Side-chain replacements in a nanobody designed against a bacterial Roadblock/LC7 protein

The target was a Roadblock/LC7 domain-containing protein from bacteria, possibly a single domain of it.

Target sequence: MDTRKASASERFARRISQIDGVASFVLVRRDGRVITHNLDDPDDLAALTTLCGLQADSIARALGFSQIDTLMLRRKEKEHLALFKLDRYFLGIIQRPDSDSEKLAQDVRSFLATLKPRTPRN

Starting nanobody (VHH), numbered sequentially along the chain: QVQLQESGGGLVQAGGSLRLSCAASGYTVSSAVNGWYRQAPGKEREFVAAILKSGGTIYADSVKGRFTISRDNAKNTVYLQMNSLKPEDTAVYYCAAMFFRRGSEYYWGQGTQVTVSS

Nothing was measured in the laboratory: all structures were computed, and each effect was judged from a model's assessment of the predicted interface.

In trial 1, the replacement Y59F in the nanobody's CDR2 gave a predicted gain and became the running best. The starting design had no reliable placement on the target, whereas the variant docked with F59 grazing target Q55. So faint a contact did not explain why removing the hydroxyl helped.

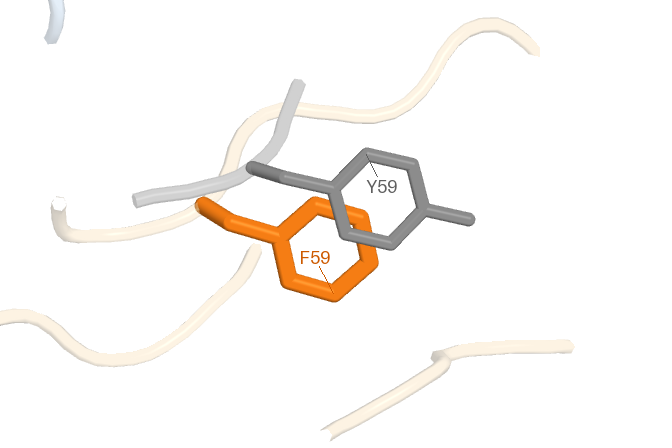
Y59F is shown with the old side chain gray and the new one orange; target residues, blue in these close-ups, are too distant to be drawn here. The close-ups each come from a single predicted structure, whose polar contacts are dashed; the text follows the consensus of the predictions, so the two can differ.

Trial 2 tested S54H in CDR2, and the result was a predicted loss. S54 had hydrogen-bonded to target D44 through both its backbone and its hydroxyl. With histidine the complex could not be placed confidently, perhaps because the ring was a poorer partner for that carboxylate. Serine was kept.

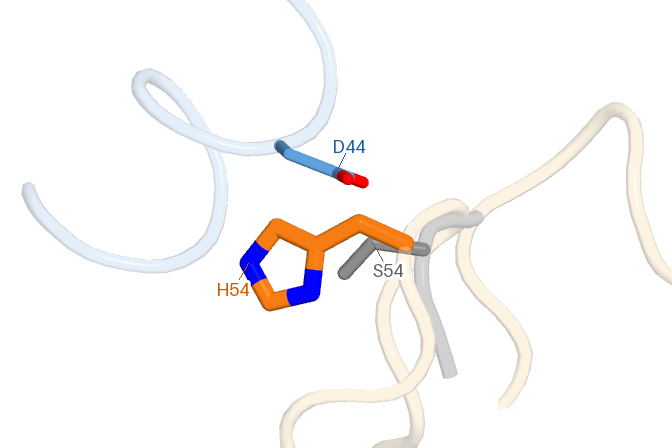
S54H is shown beside target D44.

S54M, in trial 3, also brought a predicted loss and was dropped. Methionine cannot replace the hydroxyl's hydrogen bond to target D44 and offers no compensating charge, which may be why no dependable pose emerged.

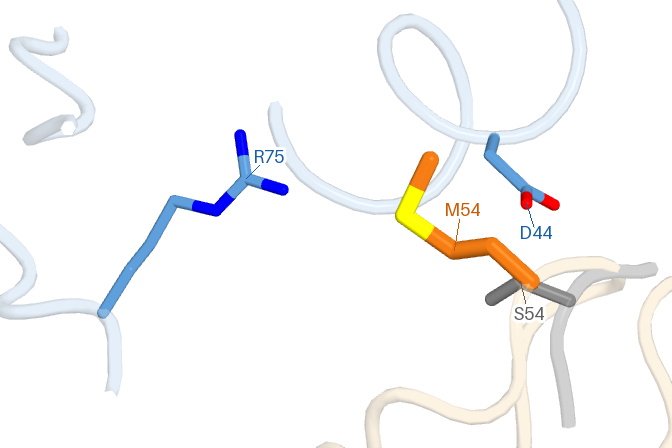
S54M is shown with target D44 and R75.

Trial 4 introduced F100Y in CDR3, a predicted gain that was carried forward. Like the phenylalanine, Y100 lay against target G32, D43, A46 and A47, and its backbone now hydrogen-bonded to D43. The new hydroxyl had no evident bonding partner, so the benefit may have come from a better seating of the ring and its loop.

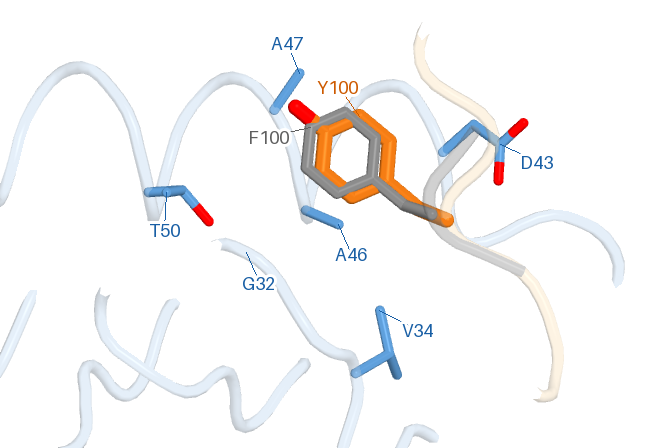
F100Y is shown among target G32, V34, D43, A46, A47 and T50.

Trial 5 combined S31A in CDR1 with Y100I, for a large predicted loss. Nanobody residue 31 had no stable target contact in either form. I100 abandoned the tyrosine's site and, in a different pose, rested on target S110 and A113. Removal of the ring was the likelier cause, though the pair was not separated, and neither replacement was kept.

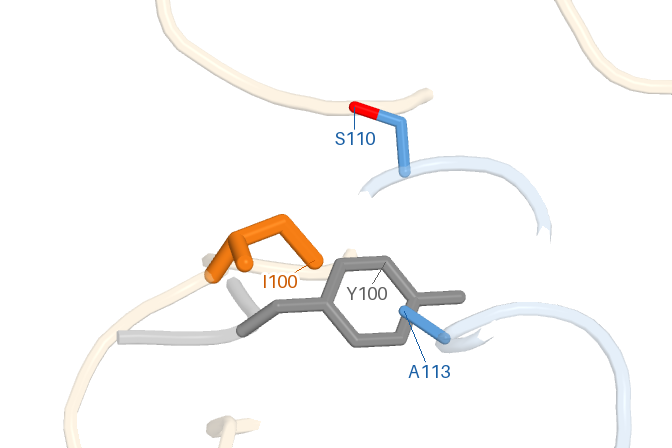
Y100I is shown near target S110 and A113, with the old binder laid onto the new pose.

In trial 6, the CDR3 replacements Y100D and S104T produced a predicted loss and were discarded. The pose again changed. D100 only brushed target R109 and S110, while residue 104 exchanged light contact with target G32, R33 and V34 for light contact with A113. An aspartate would plausibly be unwelcome beside target D43, but its share of the loss was not isolated.

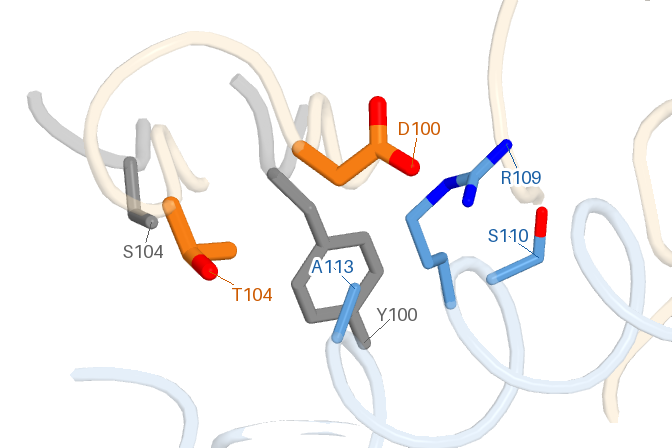
Y100D and S104T are shown near target R109, S110 and A113, with the old binder laid onto the new pose.

Trial 7 made S104L alone, and the predicted loss was large. S104 had only skimmed the target loop at G32, R33 and V34, yet the leucine variant had no reliable pose. Those slight contacts did not account for the size of the effect. The running best was unchanged.

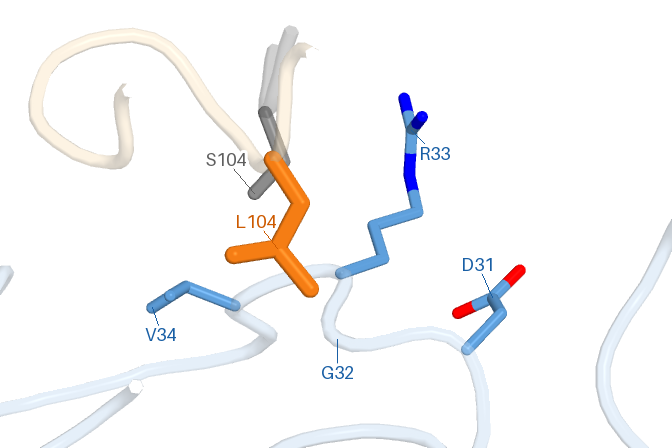
S104L is shown by target D31, G32, R33 and V34, with the variant laid onto the earlier design's pose.

Trial 8 paired S54K in CDR2 with Y106R in CDR3; a predicted gain followed, and both entered the running best. K54 retained the backbone hydrogen bond to target D44, though the hydroxyl's bond was gone. R106 lightly touched target D31, where the tyrosine had grazed both D31 and G32. No new salt bridge appeared, but two positive charges near target aspartates may have improved the general electrostatic match. Neither replacement could be credited alone.

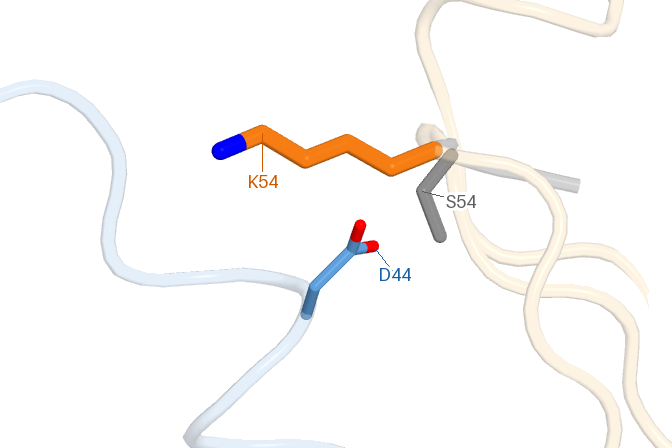
S54K is shown beside target D44.

Trial 9 applied S104L to this new running best and gave a predicted gain, so the leucine was adopted. S104 had by now been hydrogen-bonding to the backbone of target D31 and resting on G32. L104 gave up that bond and packed against G32 and R33. Elsewhere, nanobody Y100 added contact with target V34 and regained its backbone bond to D43, and nanobody G103 formed a backbone-to-backbone hydrogen bond with V34. The reversal from trial 7 suggested that leucine helped only once K54, R106 or both had settled the pose.

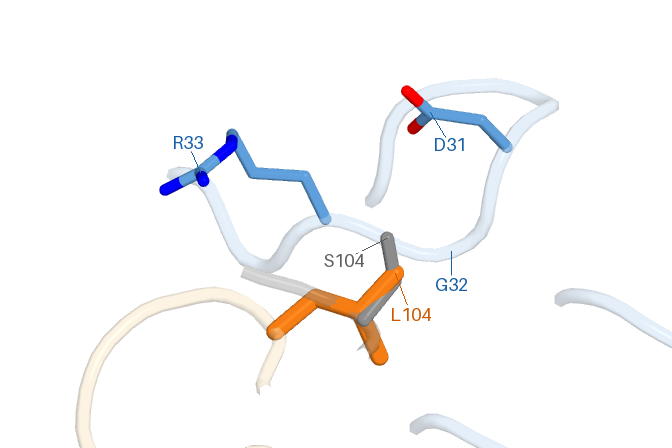
S104L is shown with target D31, G32 and R33.

With Y100L in trial 10 came a large predicted loss, and tyrosine stayed. Y100 had covered target G32, V34, D43, A46 and A47, and the leucine variant could not be docked with confidence. Hydrophobicity alone was apparently insufficient on a patch of mostly small residues that suited a broad, flat ring.

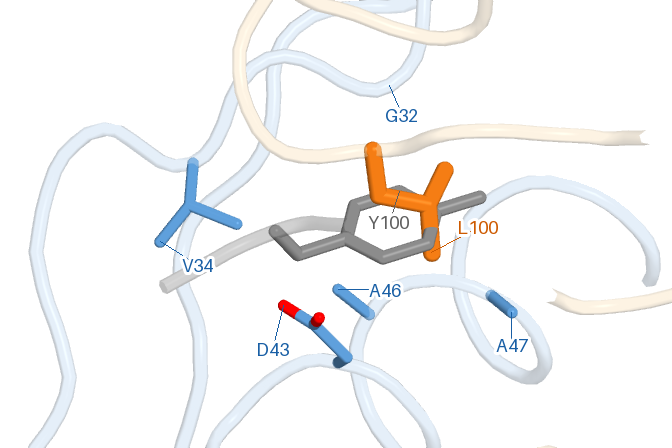
Y100L is shown among target G32, V34, D43, A46 and A47.

Trial 11 joined Y100R with L104E. This was a large predicted loss, and both were rejected. The pair put charges in place of the ring and of the leucine that packed on target G32 and R33, and no trustworthy pose remained. Either change could have contributed.

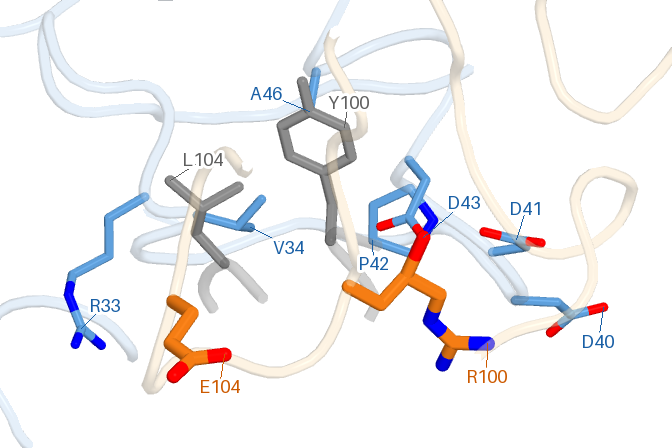
Y100R and L104E are shown with target R33, V34, D40, D41, P42, D43 and A46.

In trial 12, G103E in CDR3 led to a predicted loss and was not retained. The glycine's backbone bond with target V34 disappeared, and E103 merely grazed R33. Neighboring contacts also lapsed: nanobody Y100 with target V34, R101 with target P42, and L104 with target R33. Glycine probably let the loop approach closely, and the glutamate gained little in exchange.

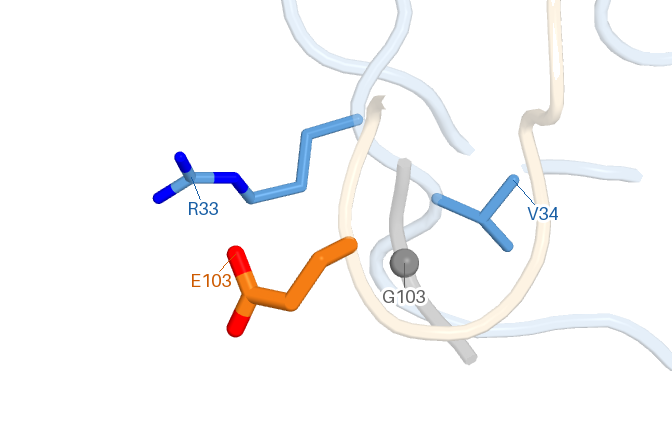
G103E is shown next to target R33 and V34.

Trial 13 examined K53H in CDR2, which caused a large predicted loss. K53 had formed salt bridges with target D41 and D43, packed along D43 and D44, and bonded to D44 through its backbone. Histidine, shorter and mostly neutral, was unlikely to reproduce those bridges, and the variant had no dependable placement. Lysine was retained.

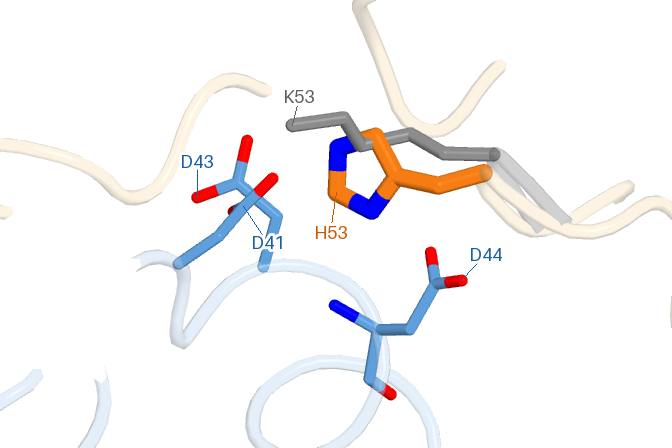
K53H is shown with target D41, D43 and D44, the variant laid onto the earlier design's pose.

Y100R on its own, in trial 14, gave a large predicted loss and was set aside. No confident pose replaced the one built around the tyrosine. Arginine was therefore enough to produce an outcome like that of trial 11, and its charge apparently could not make up for the ring, even near target D43.

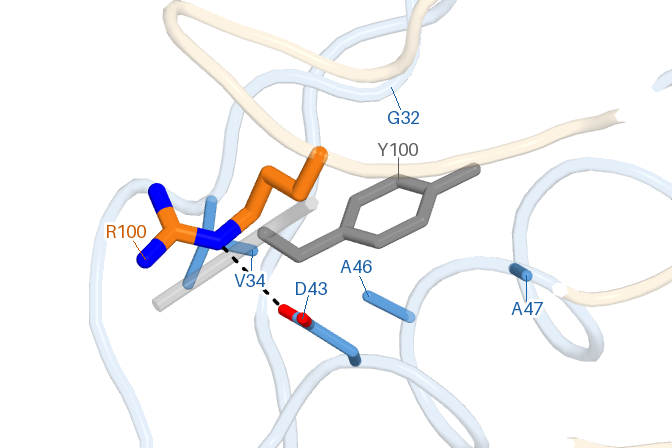
Y100R is shown among target G32, V34, D43, A46 and A47.

Trial 15 tested I58L in CDR2, with essentially no predicted change. Both isomers packed against L48 and L51 on the target helix, suggesting that this hydrophobic contact tolerated different branching. The running best kept isoleucine.

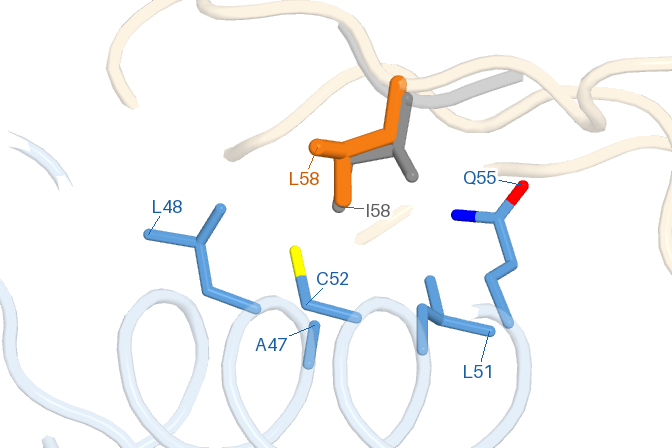
I58L is shown with target A47, L48, L51, C52 and Q55.

For R101K in CDR3, trial 16 returned a neutral prediction, and arginine stayed. K101 lost the packing on target P42 but preserved the positive charge and the backbone hydrogen bond to D43. The proline contact thus seemed dispensable.

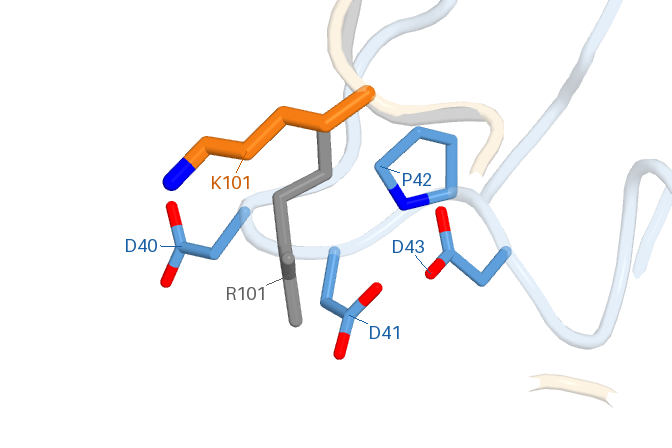
R101K is shown near target D40, D41, P42 and D43.

In trial 17, L104Q resulted in a predicted loss and was dropped. Glutamine held no stable contact where leucine had packed on target G32 and R33. Nanobody V33 also left target D43, and Y100 lost its contact with target V34 and its backbone bond to D43, although nanobody L52 picked up target L48. The leucine's nonpolar packing may have been steadying the surrounding interface.

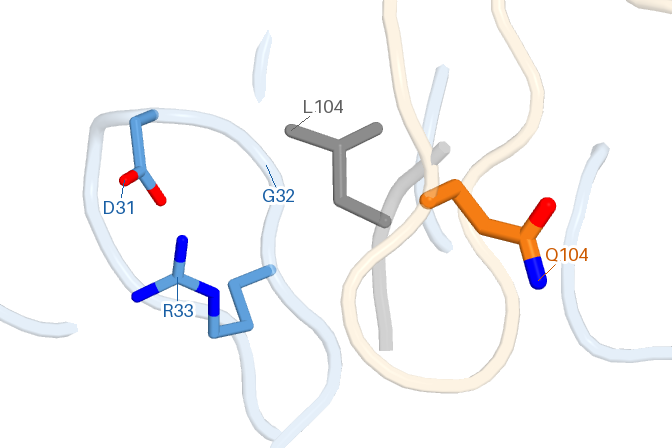
L104Q is shown with target D31, G32 and R33.

Trial 18 introduced F59L, which left the prediction about level and was not adopted. The backbone of F59 had been hydrogen-bonding to target Q55, which L59 only brushed, while nanobody L52 gained contact with target L48. An aromatic ring did not appear necessary here.

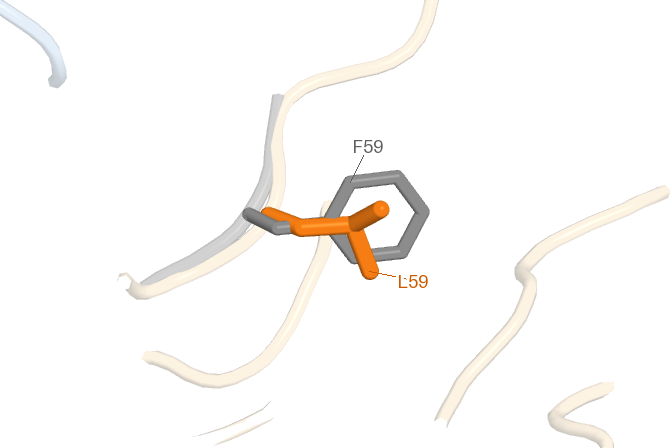
F59L is shown with no target residue close enough to be drawn.

Trial 19 combined F59N with G103D, and the predicted effect was neutral. N59 kept only a faint contact with target Q55. D103 traded the backbone bond with target V34 for a salt bridge to R33. Nanobody R101 gained packing on target D43, while Y100 lost its V34 contact and its backbone bond to D43. The salt bridge, which E103 had not formed, may have offset these losses, but the two replacements were not separated. Neither was kept.

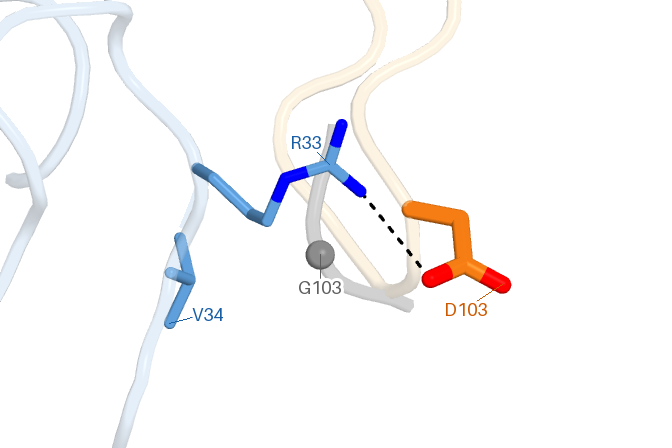
G103D is shown next to target R33 and V34.

The best design overall was that of trial 9, carrying S54K, Y59F, F100Y, S104L and Y106R. It showed a large predicted gain over the start and had a confidently modelled interface.

Final sequence: QVQLQESGGGLVQAGGSLRLSCAASGYTVSSAVNGWYRQAPGKEREFVAAILKKGGTIFADSVKGRFTISRDNAKNTVYLQMNSLKPEDTAVYYCAAMFYRRGLERYWGQGTQVTVSS

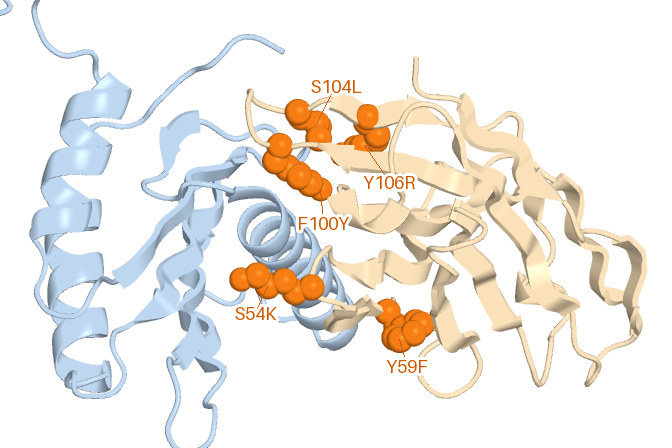
The whole final complex is shown with the target pale blue, the binder pale orange and the side chains that differ from the start as orange spheres.

For this target, the predictions favored an interface carried by nanobody positions 53 and 100. Position 53 called for a long, positive side chain, with lysine bridging target D41 and D43. Position 100 called for an aromatic ring, preferably tyrosine, lying across target G32, V34, D43, A46 and A47. Glycine at 103 and leucine at 104 suited the adjacent target loop, although leucine was favored only with K54 and R106 present. That positive pair was favored together, and in the final model both formed hydrogen bonds, K54 through its backbone to target D44 and R106 to the backbone of target D31.

Nanobody I58 and framework F47 supplied hydrophobic cover around target L51. There was latitude for leucine at 58 or 59 and lysine at 101. The predictions argued against non-aromatic residues at 100, histidine at 53, histidine or methionine at 54, glutamate at 103 and glutamine at 104.